# Designing a minibinder for a LON peptidase substrate-binding domain protein

The target was a LON peptidase substrate-binding domain-containing protein from a Planctomycetota bacterium.

Target sequence: MRPPGQMPLFPLPDHVLLPGVPAPYRVFEPRYRALVRDLLEIAPEQRWLAMPRLAMGWEADYADSPAFLPMASASLVTRIEPAADGQFHILVLGQVRVRLTEIPSSRPYRLASAEVVDDLTAAGEDATASMRRLLGHLTALGDRIDLPPEECARLLAAEDGHAQLVDRLASLLLAKADDRQDVLESRYLPQRIAIIERTLARFSEKQQSIGDRWKPSAN

Starting binder sequence: MSSFIDFIYESVLEELEEYYGGDEFDFDDFLDILDDIDDFTDEIIDFFSDTELRLLFYLVKRNFKLENE

In silico complex, binder last:
């Protein structure tokens, strides 16, 4: 799916959506309700937005125009359900890395131009070694959980899905927005894998509390 | 809303505390809890492979065990 050259922004504090990852959102702010209503006026396959993470210091300007980090996932809104008081529940699916440059908006929500950021393919570098190490860590977790051997083999044999698999694993394993943003900003697959490997290695060596990574940040 | 993982963990943890009271739960129990959350969660789960869901189950189970020790 190829994203449009510009799209609405739905920036949130301390939130990073990775490509290939679905996420549900409740839409209650007037500016973002206007965004969803505008999306309902266009074809479902064209309902793009980007969710850049807000930069440090966003609290002072949240209701206005806080700065955001320019690397984001261009994402599709795949489901829109009306809710009470003109609010919405939406399902958003991350699609592809883009670099955002804000442009003027005549609507209550912000707009940006979006430039697709392709992964780097380094000549002579062997991402296979990085992938084998990651899959080795996953296999060790499989020995400690009831993971079917055929599913482990399917992960190891994934020829055309490694990049998507790495992004989905990052979303499952990395609780901190900083770590997810580091993965998002890494154009180089072995570096994304290395970020995940550090997290898995801490689990294997020390049995450190997983809860510190999984506890919700807000409520 | 926080991330999907945070949402799933909180929903599963609450059900586990109420239903199991510290008893062992398995992957089928985990899937049953996920199926009972809502339609959005059902649609979200379909994006993940069985292996990815088993990994999530392991992470939830370890965290639940650590919090109850």
């Amino acid at each position: 799916m190829r994203p449009p050259g510009q799209m609405p922004l739905f920036p949130l504090p301390d939130h990073v959506l990775l490509p290939g990852v679905p996420a549900p959102y409740r839409v209650f702010e007037p500016r973002y309700r206007a965004l969803v209503r505008d999306l309902l006026e266009i074809a479902p396959e064209q309902r793009w937005l980007a969710m850049p993470r807000l930069a440090m210091g966003w609290e002072a300007d949240y209701a206005d125009s806080p700065a955001f980090l320019p690397m984001a996932s261009a994402s599709l809104v795949t489901r829109i359900e009306p809710a009470a008081d003109g609010q919405f529940h939406i399902l958003v699916l991350g699609q592809v890395r883009v670099r955002l440059t804000e442009i003027p908006s005549s609507r209550p929500y912000r707009l940006a131009s979006a430039e697709v950021v392709d992964d780097l393919t380094a000549a002579g570098e062997d991402a296979t070694a990085s992938m084998r190490r990651l899959l080795g860590h996953l296999t060790a977790l499989g020995d400690r959980i009831d993971l079917p051997p055929e599913e482990c083999a399917r992960l190891l044999a994934a020829e055309d899905g490694h990049a998507q698999l790495v992004d989905r694993l990052a979303s499952l394993l990395l609780a901190k927005a900083d770590d997810r943003q580091d993965v998002l900003e890494s154009r180089y697959l072995p570096q994304r894998i290395a970020i995940i490997e550090r997290t898995l290695a801490r689990f294997s060596e020390k049995q450190q509390s997983i809860g510190d990574r999984w506890k919700p940040s807000a409520n | 809303m926080s991330s999907f993982i945070d949402f799933i963990y909180e929903s599963v943890l609450e059900e586990l505390e109420e239903y199991y009271g510290g008893d062992e739960f398995d992957f089928d129990d985990f899937l049953d809890i996920l199926d009972d959350i809502d339609d959005f969660t059902d649609e979200i789960i379909d994006f993940f492979s069985d292996t990815e869901l088993r990994l999530l189950f392991y992470l939830v189970k370890r965290n639940f065990k650590l919090e109850n020790e």

All structures and effects described here were computed, so they are plausible predictions that no experiment has verified.

## Helix 4 and its neighbours

The first step made two swaps in the binder's helix 4, E52D and N63D. Predicted binding was weaker, so the starting design remained the baseline, the best design so far. The shorter Asp52 kept Glu52's salt bridge to the target's Arg168. Asn63 had rested against target Ile210 and Gly211 and hydrogen-bonded to the Gly211 backbone, whereas Asp63 only grazed Ser209 and Ile210. That loss may explain the result, though neither swap was isolated.

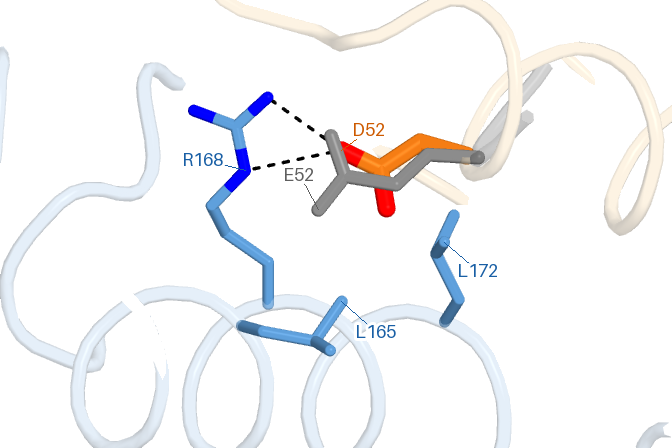
E52D, with the old side chain in gray, the new one in orange, and target Leu165, Arg168 and Leu172 in blue. The close-ups each come from a single predicted structure, whose polar contacts are dashed; a bond that most other predictions lack is treated as absent in the text.

The next step combined F48P, in the loop before helix 4, with R62Y and L66V in the helix. Predicted binding was far weaker, and the swaps were dropped. Phe48 had touched target Pro22, and Arg62 had touched Ile210. The variant could not be placed reliably, leaving no new contacts to compare, but proline both removes an aromatic ring and restricts the backbone.

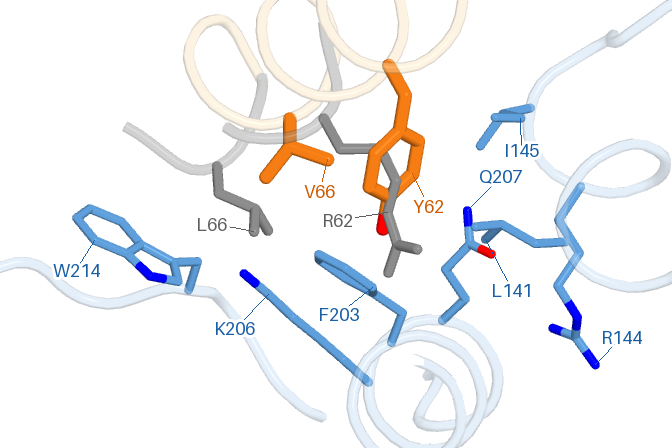
R62Y and L66V near target Arg144, Ile145, Phe203 and Trp214.

D39N in helix 3 was then tried with D50A and R62H in helix 4. Predicted binding was essentially unchanged, and the baseline stood. Binder position 39 stayed at the fringe, and position 50 had no lasting contact. His62 avoided Arg62's close approach to the target's similarly charged Arg144 and traded Ile210 for Ile145, with no net benefit for the set.

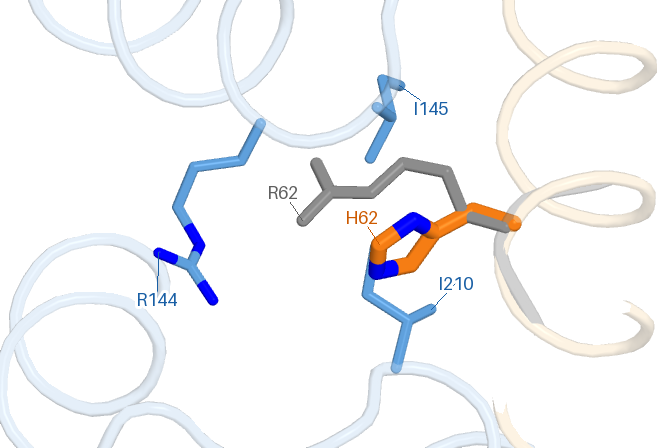
R62H near target Arg144, Ile145 and Ile210, with the old binder overlaid on the new pose.

Another step paired R54K with L66M in helix 4. It made little difference to predicted binding, and neither swap was kept. Both original side chains had only skimmed the target. Lys54 formed a salt bridge with target Glu151, and Met66 settled against Ile210. New contacts need not pay off, since charged groups give up favorable interactions with water when they pair.

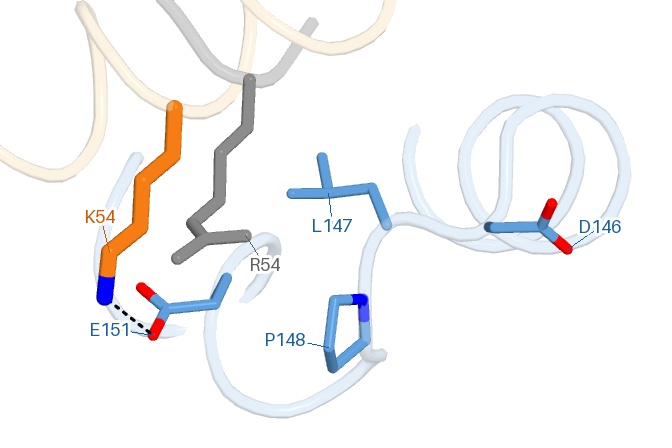
R54K beside target Asp146, Leu147, Pro148 and Glu151.

## The start of helix 4 and the surface around target Leu155

T51L, near the start of helix 4, was tested alone. It was predicted to strengthen binding and became the baseline. Thr51 had touched target Leu155 and hydrogen-bonded to Glu151, while Leu51 reached among target Leu141, Leu147, Leu155 and Leu165. Burying a nonpolar side chain among these leucines probably outweighed the lost hydrogen bond. The binder also shifted, bringing its Arg54 against target Ile145 and drawing its Ile5 away from target Leu172.

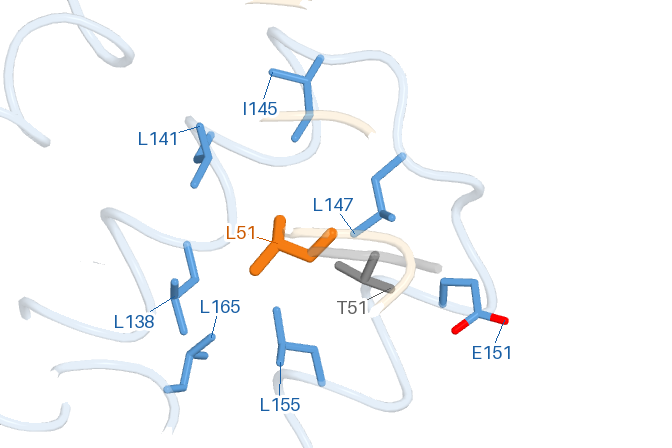
T51L among target Leu141, Leu147, Glu151, Leu155 and Leu165.

L51E came next, with L66Y at the helix's far end. Predicted binding weakened, so the baseline kept Leu51. Glu51 formed a salt bridge with target Arg154 but retained only Leu155 among the leucines. The binder moved, and its Phe47 lost a backbone hydrogen bond to target Arg168. Position 66 had no lasting contact before or after, making a charge at this hydrophobic site the likelier cause.

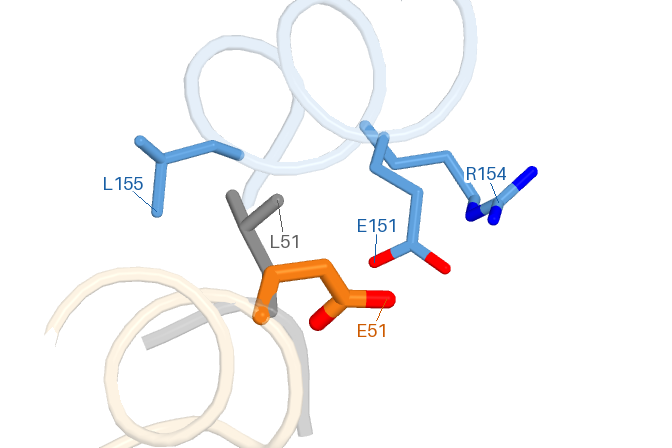
L51E near target Glu151, Arg154 and Leu155, with the old binder overlaid on the new pose.

The following step joined F48W in the loop to E52I and Y58L in helix 4. Predicted binding fell sharply, and the set was discarded. No dependable placement emerged, so the cause was uncertain. Ile52 could not reproduce the salt bridge to target Arg168, Trp48 added bulk where Phe48 had met target Pro22 and Arg168, and Leu58 lacked the ring that had lain against target Arg144, Ile145 and Phe203.

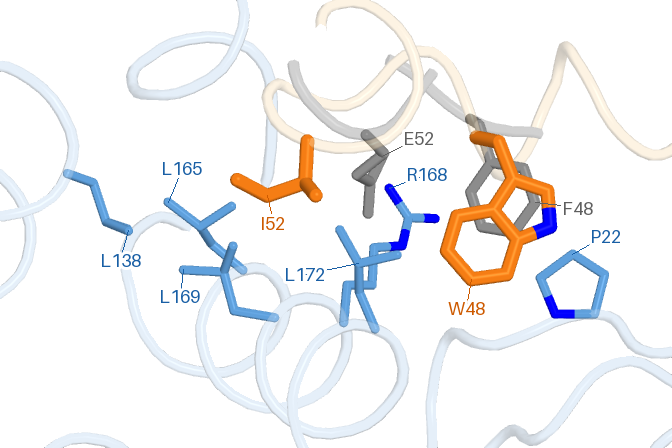
F48W and E52I near target Pro22, Leu165, Arg168 and Leu172.

## The middle of helix 4, opposite target Ile145 and Phe203

S49E in the loop was combined with R54M and Y58F. Together they were predicted to weaken binding greatly, and the baseline held. Ser49 had only brushed target Arg168, while Arg54 had lain along target Ile145, Leu147 and Pro148 and hydrogen-bonded to the Asp146 backbone. Methionine's side chain cannot donate such a bond, but without a trustworthy model of the complex no single swap could be blamed.

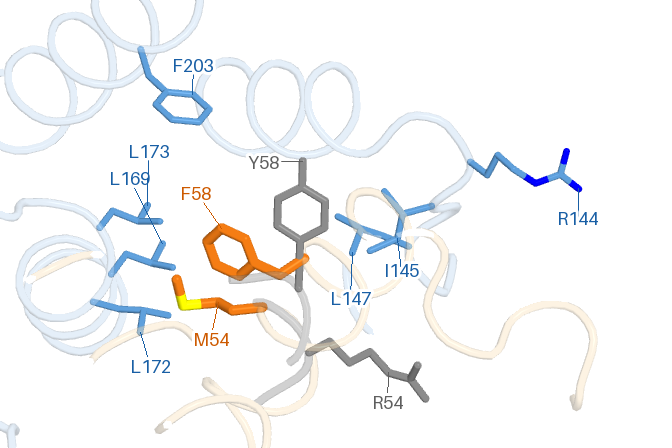
R54M and Y58F near target Arg144, Ile145, Leu147 and Phe203.

Y58F was next paired with L55V, a helical turn away. Predicted binding was stronger, and both swaps entered the baseline. Val55 kept Leu55's contacts with target Leu172 and Leu173 and exchanged Phe203 for Leu169. Phe58, lacking tyrosine's hydroxyl, kept target Ile145 and Phe203 and exchanged Arg144 for Leu141. Elsewhere, binder Ile5 and Phe48 met target Leu172. The pair probably fitted this nonpolar surface better, and Y58F now seemed unlikely to explain the previous loss by itself.

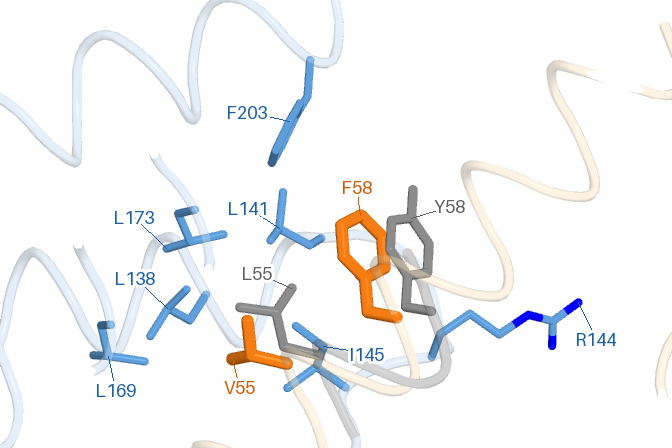
L55V and Y58F among target Leu141, Ile145, Leu169, Leu173 and Phe203.

## Helix 1 and the contacts of helices 3 and 4

One step introduced M1S at the binder's N terminus, I5V in helix 1 and F47Y in helix 3. It strengthened predicted binding, and all three were carried forward. Ser1 brushed target Ala175, where Met1 had made no lasting contact. Val5 stayed on target Leu172, and Tyr47 preserved the contacts with target Pro22 and Leu93 and the backbone hydrogen bond to Arg168. The gain may have been indirect: binder Ser2 now hydrogen-bonded to the target's Ser171 backbone, and binder Phe4 reached Leu172. No swap could be credited individually.

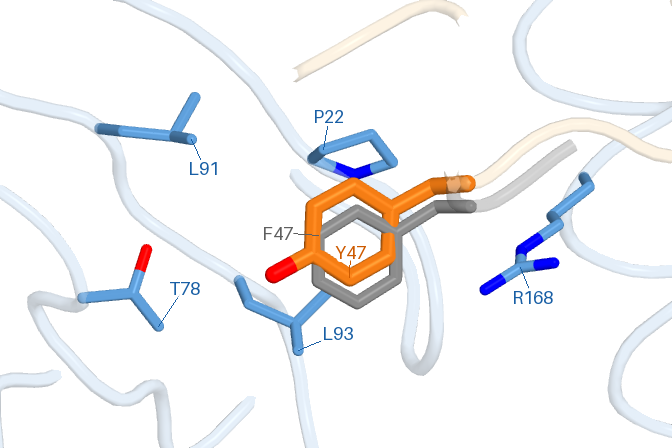
F47Y near target Pro22, Thr78, Leu91, Leu93 and Arg168.

V5Y and D6E in helix 1 were then tried with E52D. Predicted binding was much weaker, and none was retained. Tyr5 only grazed target Ser171 and Leu172, although Glu6 gained a contact with Pro216. Asp52 kept the salt bridge to target Arg168 but lost Leu165. The binder shifted and lost the hydrogen bonds made by its Ser2 and Tyr47, which probably contributed.

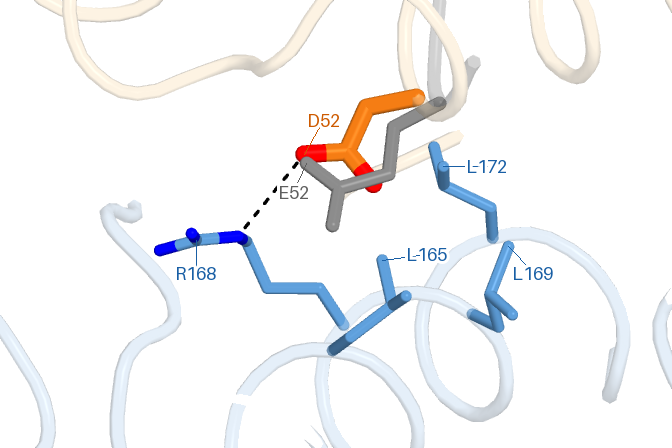
E52D beside target Leu165, Arg168, Leu169 and Leu172.

Back in helix 4, L51P was paired with R54A. This was predicted to weaken binding severely, leaving the baseline in place. Leu51 had nestled among target Leu138, Leu147, Leu155 and Leu165, and Arg54 against target Ile145 and Asp146. The variant had no credible bound arrangement to inspect. Both replacements had less reach, and proline may also have disturbed the helix.

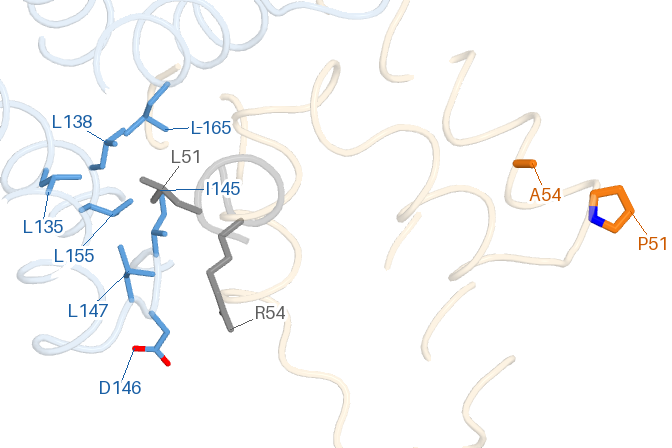
L51P and R54A near target Ile145, Asp146, Leu147 and Leu155, with the variant overlaid on the earlier design's pose.

The next step changed helix 1 with S3G and V5Y. Predicted binding declined, and the pair was set aside. Ser3 had touched target Trp214 and hydrogen-bonded to its backbone, and Val5 had touched Leu172. Neither replacement held a lasting contact, and the repositioned binder lost its Ser2 hydrogen bond. Glycine's flexibility may also have loosened the start of the helix.

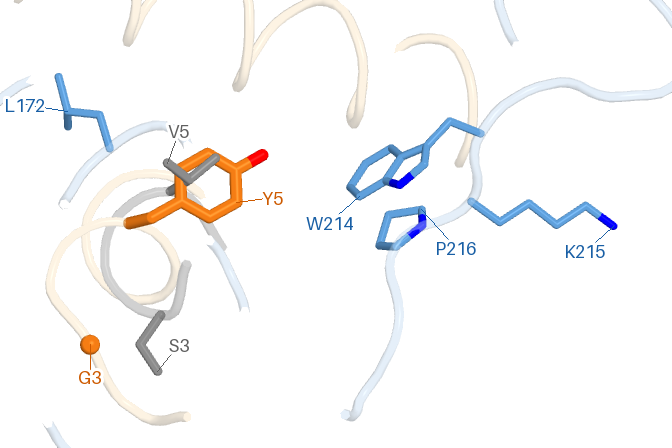
V5Y and S3G near target Leu172, Trp214, Lys215 and Pro216.

V5Y and E52D were then combined with Y9F in helix 1. The result was weaker predicted binding, so the baseline stayed. Position 9 remained off the interface, and Tyr5 did touch target Leu172, but Asp52 lost target Leu165 and the Arg168 salt bridge. As the binder shifted, its Phe4 moved from target Leu172 to Ala23, and the Ser2 hydrogen bond disappeared again.

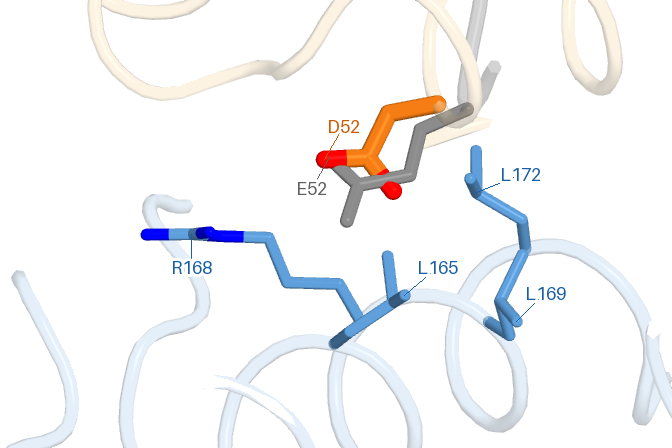
E52D with target Leu165, Arg168, Leu169 and Leu172.

Another helix 1 step paired V5Y with F7Y. It was predicted to weaken binding and was not adopted. Tyr7 reached target Pro24, where Phe7 had had no regular partner, but Tyr5 lost Leu172. New contacts in the shifted complex, including a hydrogen bond from binder Glu43 to target Thr78, apparently did not offset the losses, which again included the Ser2 bond.

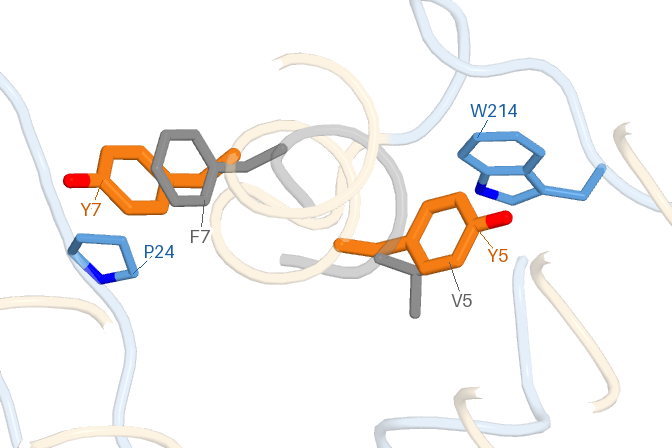
F7Y and V5Y near target Pro24 and Trp214, with the old binder overlaid on the new pose.

V5Y was then made alone. Predicted binding was weaker, and Val5 stayed. Tyr5 lay against target Pro216 instead of Leu172, and binder Arg54 lost target Asp146. Every variant carrying Tyr5 had shifted and lost the hydrogen bond from binder Ser2 to target Ser171, suggesting that the ring was too bulky for the way helix 1 sat.

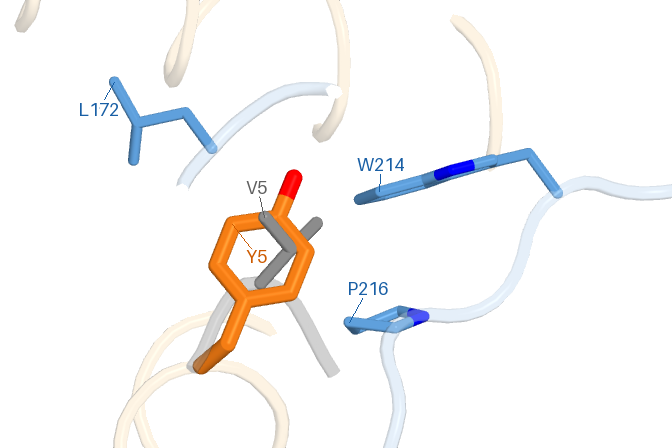
V5Y near target Leu172, Trp214 and Pro216.

## The target's Asp146 loop and the strands facing helix 3

R54K was tested by itself in helix 4. Predicted binding stayed about level, and the baseline kept Arg54. Lys54 preserved the contact with target Ile145 and hydrogen-bonded to the Asp146 backbone, so either long, positive side chain seemed acceptable. A shift brought binder Arg62 onto target Ile210 while separating binder Leu51 from target Leu138 and Leu147.

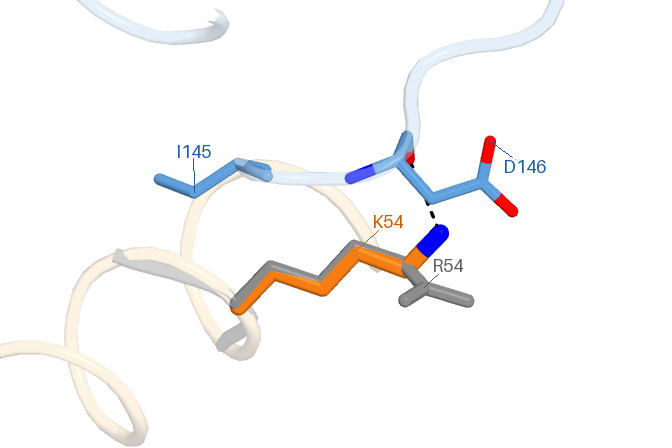
R54K beside target Ile145 and Asp146.

F40D in helix 3 was combined with R54Y and L66D in helix 4. These swaps weakened predicted binding and were dropped. Phe40 had spread across target Arg79, Glu81, His89, Ile90 and Leu91. Asp40 gave up that packing for a salt bridge to Arg79, close to the negative Glu81, probably a poor trade. The other swaps may have contributed as the binder shifted: Tyr54 exchanged target Ile145 for Pro148, and Asp66 lost target Ile210.

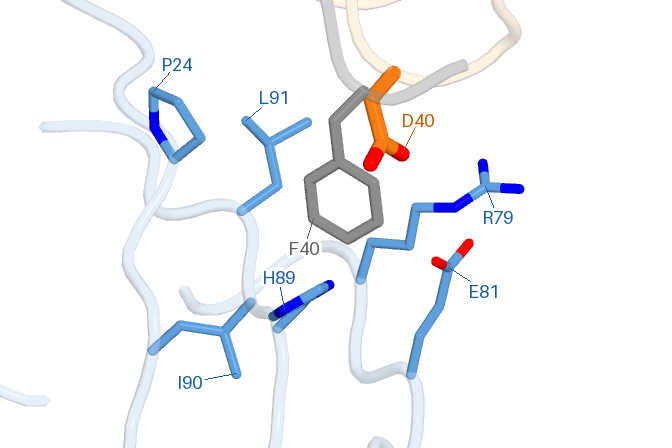
F40D near target Arg79, Glu81, His89, Ile90 and Leu91.

## The interface as a whole

The best design carried M1S, I5V, F47Y, T51L, L55V and Y58F. Its predicted binding was far stronger than the starting design's, and its interface was modelled with confidence.

Final binder sequence: SSSFVDFIYESVLEELEEYYGGDEFDFDDFLDILDDIDDFTDEIIDYFSDLELRVLFFLVKRNFKLENE

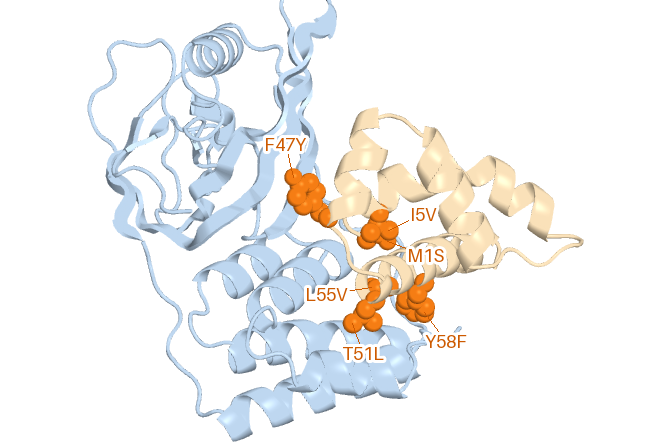
The final complex, with the target in pale blue, the binder in pale orange and side chains that differ from the start as orange spheres.

The predictions favor a nonpolar face on helix 4. Binder Leu51 in the target's leucine cluster has the clearest support, as the only gain traced to a single swap. Compact Val55 and aromatic Phe58 are favored as a pair, and with Leu59 they cover the surface around target Leu173 and Phe203. Along helix 3 and the following loop, the models place hydrophobic and aromatic side chains (Phe40, Ile44, Tyr47 and Phe48) against the target's strands.

Around this core, the predictions favor keeping binder Glu43 and Glu52 opposite target Arg79 and Arg168, although neither was tested alone, and arginine or lysine at position 54. In helix 1 they favor a modest aliphatic residue at position 5 beside target Leu172, with Ser2 and Ser3 hydrogen-bonding to the target backbone.

The clearest thing to avoid is tyrosine at position 5. Evidence from combined swaps also argues against glutamate or proline at 51, proline or tryptophan at 48, aspartate at 40, and shortening or neutralizing Glu52. A new salt bridge was not predicted to make up for lost hydrophobic packing at either 40 or 51.